User: The target is a methyltransferase from Solitalea, possibly just one domain of it, and the binder is a nanobody.

Target sequence: MNNSSAAFDYFSSNKLFDSLYSLKTQQLSGKHWTPMAVAQKASAFLAADPGSKILDIGSGVGKFCFIAANLFEKNVFCGIEQRKELINEAEKVKLILEIENVSFIHGDFTKLNFDHYQHFYFYNSFFENLVEDEDYLIDNNATNSGLYQHYTDELHKMLNGRPSGTKVATYQSDHYEIPVGYQLLESHFNKKLNFWLKK

Starting nanobody: QVQLQESGGGLVQPGGSLRLSCAASGSILSILANGWYRQDPGKGRELVALILDNGVINYAGSVKGRFTISRDNAKNTVYLEMSSLKPEDTAVYYCNAIILLPDDEIGAFWGQGTQVTVSS

This is the structural model for those sequences.
């Protein structure tokens, strides 16, 4: 009975997983989504404590959260994202995948209470999307650079306030977000993925 | 309120065919996905077929090649064409829709179910 209904495995490849999203969304995030291999490696680091709650800062369409939650059923993964259309795509995919240990917050992470979360993930290129009013690409626009620096400074301050033992995984980050109290433990994928531990 | 109404179930002989329909009504901004699920008494629902608004279609392995999902966007209706039916296809069939509502909230909605019985 239960073997006769083998589910379609969306987690078997990036291409298959990404097909759950609209073509418009795929075009906007072609090089900005966390690849599966990166998400698998980062989630193994962040989810080592069963029952811990992990925040994806700038979660976009939720790809990291879904891959991580599928691998680590005893952990909770929460994404925060400012763009409503990306939250809508994530909520659609959550309902399709029927994954219960994922939640999403539509909002500005600088207004979020980080005390509810033990460990953190973020993909640096997503901050470009957080500060864009029109196009989500970094350029020589001084206003966009000022907003990007603001969110980088706020994240730095918020991470500095975390207790010892806090883990952070960064993907394609400039490291400005990481306070001096964090020790670099590991680097992966040609130094694109970095694991940090607050001492 | 959003309502889903299934129709087209019934009794059919092995090897026969049926066409299920599910019409969505109510305050709907758009339908993001449609699915057909089936359930035996006392067991969980199993996915049979899924169709996304981007045209992606997925089938359970047990029905692939025998069942076809399609939808008519003008009528907000999803269909399941079932052929080469077997006694093990006997179940209550439920339609599902993932819907963007006018208030920009997204929800999952279910029909009441329609009985399909395959026996001589």
């Amino acid at each position: 009975m239960n073997n006769s209904s083998a589910a379609f495995d969306y987690f078997s490849s990036n291409k298959l997983f990404d097909s759950l999203y609209s073509l418009k969304t795929q075009q906007l995030s072609g090089k900005h989504w966390t690849p599966m291999a990166v998400a698998q490696k980062a989630s193994a680091f962040l989810a080592a404590d069963p029952g811990s709650k992990i925040l994806d800062i700038g979660s976009g369409v939720g790809k990291f959260c879904f891959i991580a939650a599928n691998l680590f059923e005893k952990n909770v993964f929460c994404g925060i994202e400012q763009r409503k259309e990306l939250i809508n795509e994530a909520e659609k995919v959550k309902l399709i995948l029927e994954i219960e240990n994922v939640s999403f917050i539509h909002g500005d992470f600088t207004k979020l209470n980080f005390d509810h979360y033990q460990h953190f993930y973020f993909y640096n290129s997503f901050f470009e999307n957080l500060v864009e009013d029109e196009d989500y690409l970094i350029d020589n626009n001084a206003t966009n650079s000022g907003l990007y620096q603001h969110y980088t400074d706020e994240l730095h301050k918020m991470l500095n306030g975390r207790p010892s033992g806090t883990k952070v995984a960064t993907y394609q980050s400039d490291h400005y977000e990481i306070p001096v109290g964090y020790q670099l433990l590991e680097s992966h994928f040609n130094k694109k993925l970095n694991f940090w531990l607050k001492k | 309120q959003v309502q889903l109404q299934e129709s087209g179930g019934g009794l059919v002989q092995p090897g026969g065919s049926l066409r299920l329909s599910c019409a969505a009504s109510g305050s709907i901004l758009s339908i993001l996905a449609n699915g057909w699920y089936r359930q035996d008494p006392g067991k969980g629902r199993e996915l049979v077929a899924l169709i996304l608004d981007n045209g992606v279609i997925n089938y359970a392995g047990s029905v692939k090649g025998r069942f076809t999902i399609s939808r008519d966007n003008a009528k907000n209706t999803v269909y399941l064409e079932m052929s080469s039916l077997k006694p093990e296809d006997t179940a209550v069939y439920y339609c599902n829709a993932i819907i963007l509502l006018p208030d920009d909230e997204i929800g999952a909605f279910w029909g009441q179910g329609t009985q399909v019985t395959v026996s001589s």

Where does it sit?

Expert: On a mostly helical site, with the target's Tyr10, Ser19, Leu20 and loop residue Tyr21 facing CDR2, and a stretch from Lys84 to Ile96 facing mainly CDR3. Numbering is sequential along each chain and follows no antibody scheme. Every structure and binding outcome here is a prediction, with no measured affinity behind it.

User: What does Leu100→Thr in the nanobody's CDR3 do?

Expert: Predicted affinity is about the same. Neither side chain keeps a steady contact with the target, which may explain the indifference. The binder's Asn54 loses its hydrogen bond to the target's Tyr21 backbone, at no evident cost. The starting design remains the parent sequence.

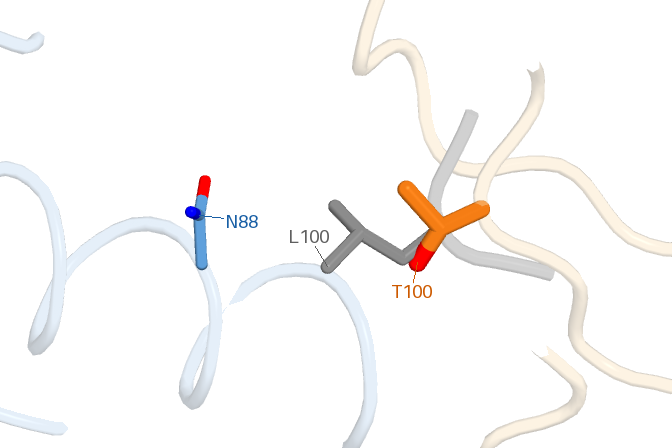
Leu100→Thr near the target's Asn88, with the old side chain gray, the new one orange and target residues blue. In every panel, a dashed line is a polar contact in that particular model; the text counts only contacts that most of the models share.

User: And Ile98→Phe, in the same loop?

Expert: That is a predicted loss. Ile98 nestles against the target's Lys92, Leu95 and Ile96, whereas the phenylalanine candidate cannot be placed with confidence. A rigid ring may be too bulky for this greasy patch.

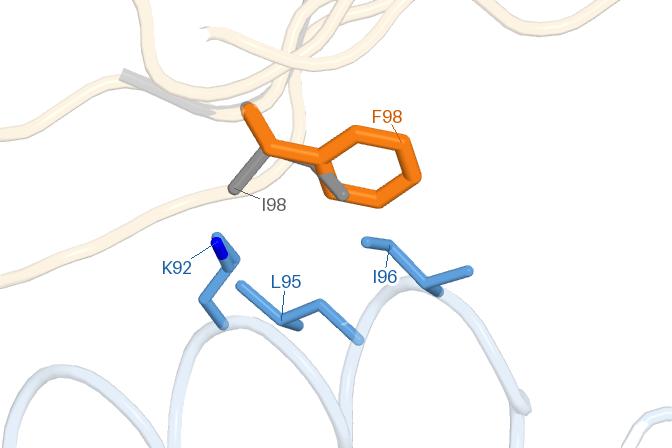
Ile98→Phe with the target's Lys92, Leu95 and Ile96.

User: What about Asp53→Ser in CDR2?

Expert: The edit is computed to be neutral. Asp53 only grazes the target's Lys92 and serine makes no lasting contact, so the negative charge seems to contribute little.

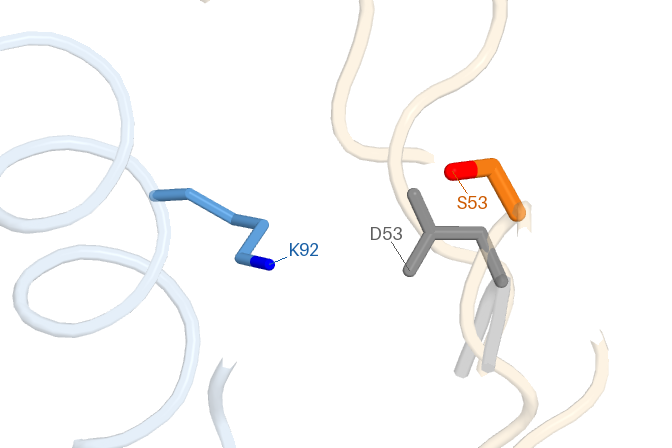
Asp53→Ser beside the target's Lys92.

User: Next door, Leu52→Asn?

Expert: There is no real predicted change. Leucine rests against the target's Leu20, while the similarly sized asparagine hydrogen-bonds to that residue's backbone and to Lys92. These bonds may offset the lost nonpolar contact and a new like-charge approach between the binder's Asp53 and the target's Glu89. The parent sequence stands.

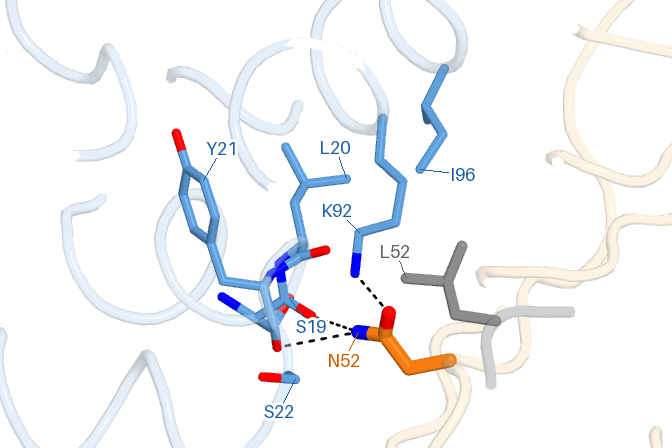
Leu52→Asn among the target's Ser19, Leu20, Tyr21, Ser22, Lys92 and Ile96.

User: How does Asn58→Val in CDR2 fare?

Expert: It brings a predicted gain and becomes the parent sequence. Asn58 touches the target's Phe8 and Tyr10 and hydrogen-bonds to the latter. Valine keeps only Phe8, but the binder's Leu50 now meets Tyr10. Nonpolar contact may suit these aromatic rings better than the hydrogen bond does.

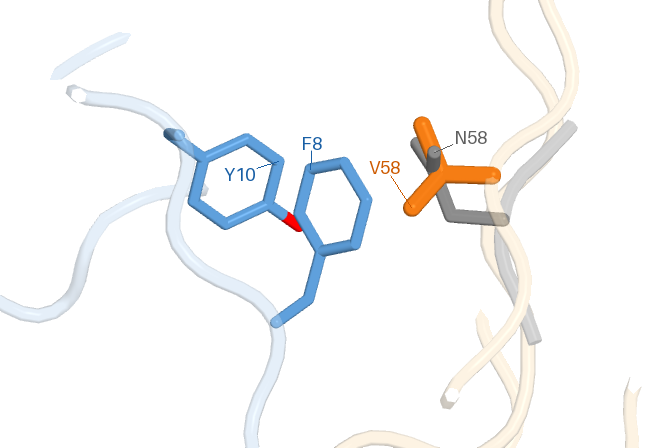
Asn58→Val with the target's Phe8 and Tyr10.

User: Back in CDR3, Ile106→His?

Expert: Predicted affinity is far lower. Isoleucine lies against the target's Asn88, and with histidine no reliable binding arrangement emerges. A flat, polar ring probably fits this helix face poorly.

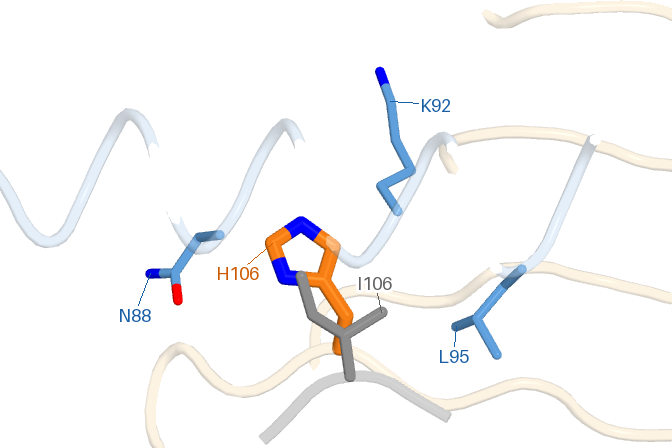
Ile106→His near the target's Asn88, Lys92 and Leu95.

User: What about Leu50→Val/Asp104→Tyr, in CDR2 and CDR3 together?

Expert: The pair is computed to be strongly unfavorable. In the parent sequence, Leu50 contacts the target's Tyr10, and Asp104 skims Lys84 and Asn88. The candidate's placement is uncertain, so the shorter valine, the bulkier tyrosine or both could be responsible.

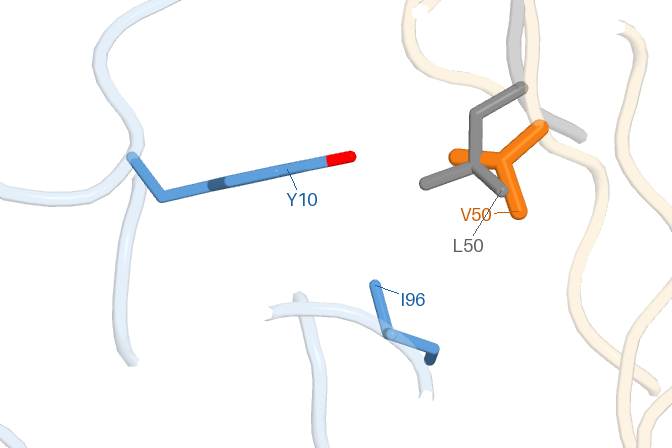
Leu50→Val with the target's Tyr10 and Ile96.

User: In CDR1, Leu32→Phe?

Expert: Predicted affinity falls. Both side chains lean on the target's Lys92, whose long carbon chain offers a nonpolar surface. The contacts do not explain the difference.

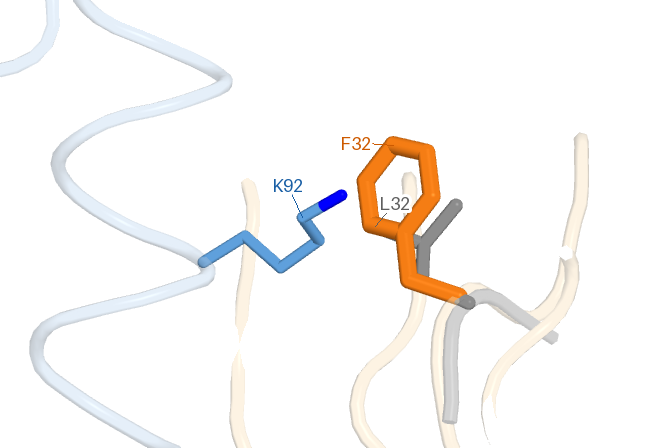
Leu32→Phe beside the target's Lys92.

User: And Ile106→Gly?

Expert: The result is a large predicted loss, with no dependable pose. Glycine removes the side chain that meets the target's Asn88 and may also loosen CDR3. Together with histidine, this suggests the position needs an aliphatic side chain.

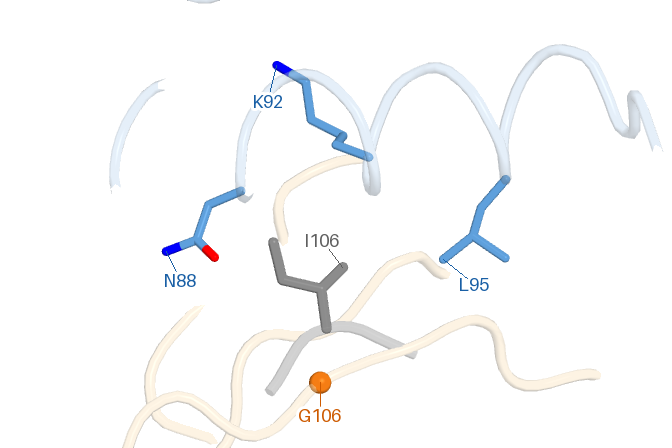
Ile106→Gly, overlaid on the earlier design's pose, with the target's Asn88, Lys92 and Leu95.

User: What does Leu50→Ile do?

Expert: It is computed to be unfavorable here. The side chain trades the target's Tyr10 for Ile96, and the binder's Asn54 loses its hydrogen bond to the Ser19 backbone. Branching closer to the main chain may shift how CDR2 sits in this candidate.

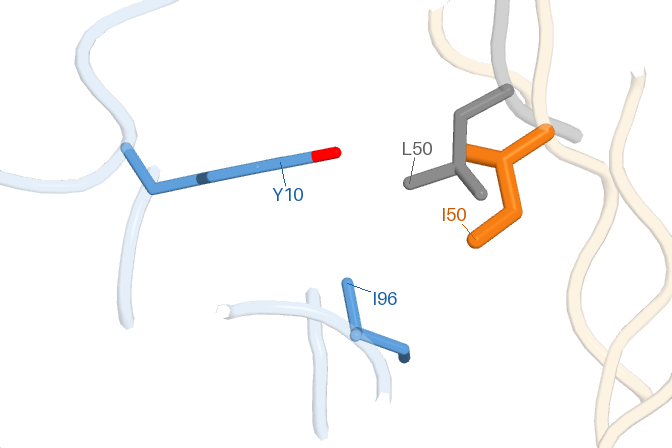
Leu50→Ile with the target's Tyr10 and Ile96.

User: How about Leu52→Tyr?

Expert: Predicted affinity drops sharply. Leucine's contact with the target's Leu20 gives way to a complex that cannot be modelled confidently. Since polar asparagine is tolerated here, size is the likelier problem.

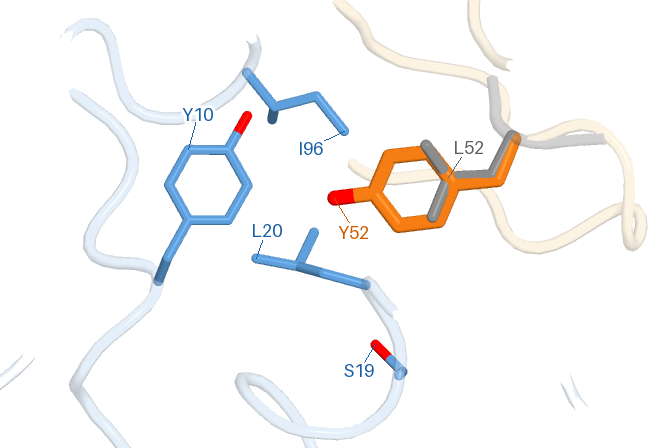
Leu52→Tyr, overlaid on the earlier design's pose, with the target's Tyr10, Ser19, Leu20 and Ile96.

User: Also in CDR2, Val56→Leu?

Expert: Predicted affinity is higher, and this candidate becomes the parent sequence. Both residues sit against the target's Ser19, but the binder's Leu52 now also reaches Ile96. The longer nonpolar side chain may help settle the loop.

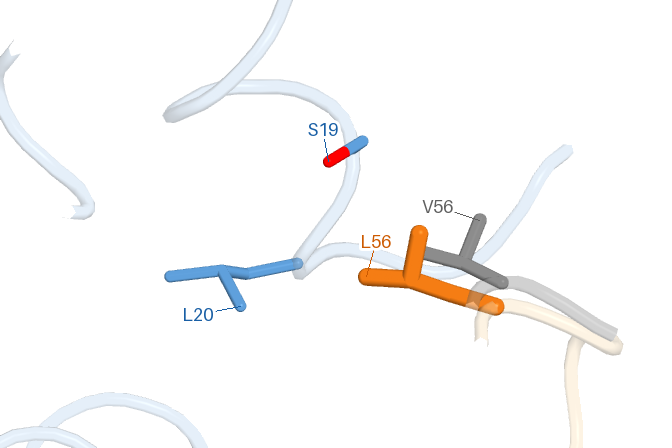
Val56→Leu beside the target's Ser19 and Leu20.

User: Then Leu56→Lys?

Expert: That edit is computed to be very unfavorable. Lysine still touches the target's Ser19, and the binder's Asp53 gains a salt bridge to Lys92, but Leu52 loses Ile96. Placing a charge among nonpolar neighbors may cost more than the salt bridge returns.

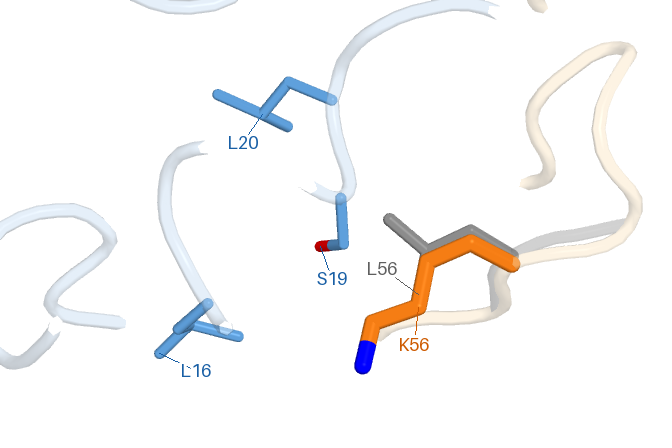
Leu56→Lys with the target's Leu16, Ser19 and Leu20.

User: What about Asp104→Asn?

Expert: Predicted affinity holds level. Aspartate only brushes the target's Lys84 and Asn88, while asparagine lies against Lys84 and hydrogen-bonds to Asn88. Closer contact may be balanced by losing a negative charge near the lysine. The edit is not kept.

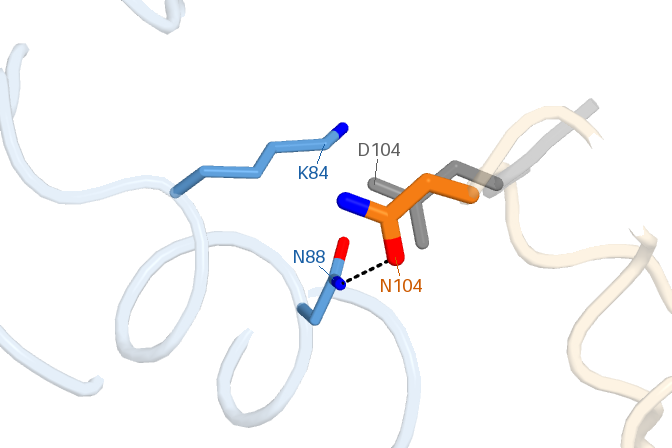
Asp104→Asn with the target's Lys84 and Asn88.

User: Further along CDR3, Ala108→Thr?

Expert: It gives a large predicted loss. Alanine sits snugly on the target's Leu95, whereas threonine hardly reaches it, although the binder's Asp104 gains a hydrogen bond to Asn88. A larger, polar side chain may prevent the close approach that a methyl group allows.

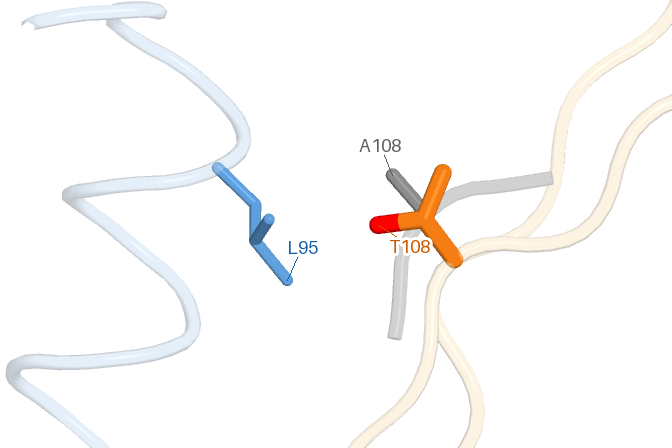
Ala108→Thr beside the target's Leu95.

User: And Leu50→Ile again, now with Leu56 in place?

Expert: This time it is computed to be about neutral. The side chain again swaps the target's Tyr10 for Ile96, but the binder's Asn54 does not lose its Ser19 bond, and Asp104 gains one to Asn88. The edit's cost seems to depend on its surroundings. Leu50 stays.

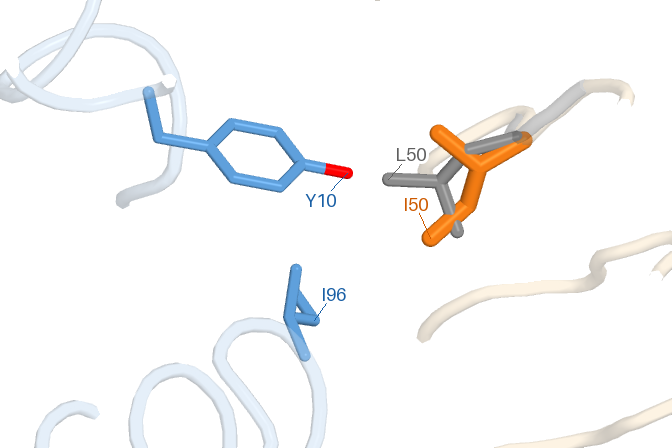
Leu50→Ile in the Leu56 background, with the target's Tyr10 and Ile96.

User: What does Ile106→Val do?

Expert: It is computed to be favorable and enters the parent sequence. Isoleucine meets the target's Asn88, while valine also reaches Glu91 and Lys92, and the binder's Asp104 hydrogen-bonds to Asn88. That bond also appears in candidates with no predicted gain, so closer seating of a smaller, still branched side chain is the likelier explanation.

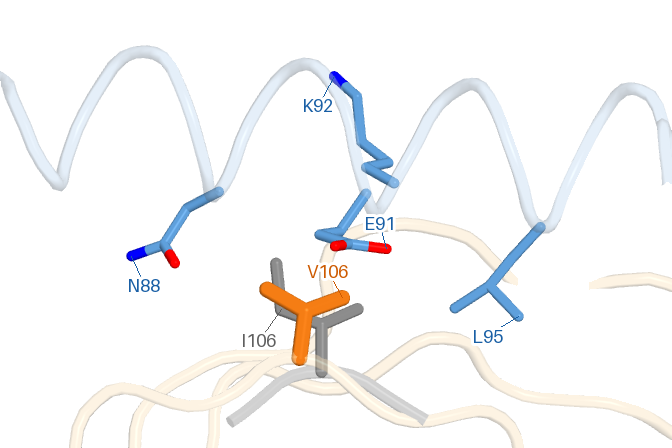
Ile106→Val with the target's Asn88, Glu91, Lys92 and Leu95.

User: And Asp104→Asn/Gly107→Arg, both in CDR3?

Expert: Together they give a predicted gain and are kept. Like aspartate in the parent sequence, Asn104 rests on the target's Lys84, makes a backbone hydrogen bond with it and bonds to Asn88. Arg107, like glycine, only grazes Leu95, so the contacts leave the gain unexplained. Asn104 alone is neutral in an earlier background, but arginine is never tried alone, and neither edit can take the credit.

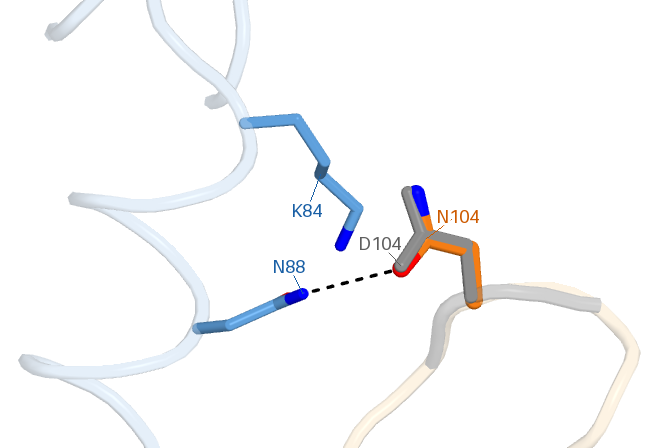
Asp104→Asn in the double-edit candidate, with the target's Lys84 and Asn88.

User: Which design comes out best overall?

Expert: The one carrying Val56→Leu/Asn58→Val/Asp104→Asn/Ile106→Val/Gly107→Arg. Its predicted affinity is far higher than the starting nanobody's, and its interface is modelled with confidence.

Final sequence: QVQLQESGGGLVQPGGSLRLSCAASGSILSILANGWYRQDPGKGRELVALILDNGLIVYAGSVKGRFTISRDNAKNTVYLEMSSLKPEDTAVYYCNAIILLPDNEVRAFWGQGTQVTVSS

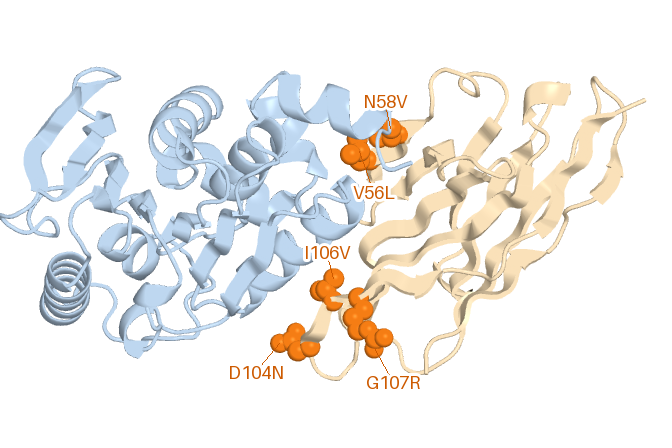
The final complex, with the target pale blue, the binder pale orange and side chains that differ from the start as orange spheres.

User: So what does this target want from a binder?

Expert: The predictions favor compact aliphatic side chains against the target's helix from Asn88 to Ile96. The binder's Ile98 covers Lys92, Leu95 and Ile96, while Leu32 meets Lys92, Val106 spans Asn88, Glu91 and Lys92, and little Ala108 fits against Leu95.

In CDR2 they favor a leucine-sized residue at 52, by the target's Leu20 and Ile96, and nonpolar Leu56 by Ser19. Val58 is preferred to asparagine, though it is not among the final design's main contacts.

Polar groups complete the interface. The binder's Asn54 hydrogen-bonds to the backbone of Ser19 and Tyr21, Asn104 to Lys84 and Asn88, and Glu105 forms a salt bridge with Lys84.

The predictions argue against rings at binder positions 32, 52, 98 and 106, and against glycine at 106, lysine at 56 and threonine at 108. An extra hydrogen bond or salt bridge does not appear to make up for disturbed nonpolar packing.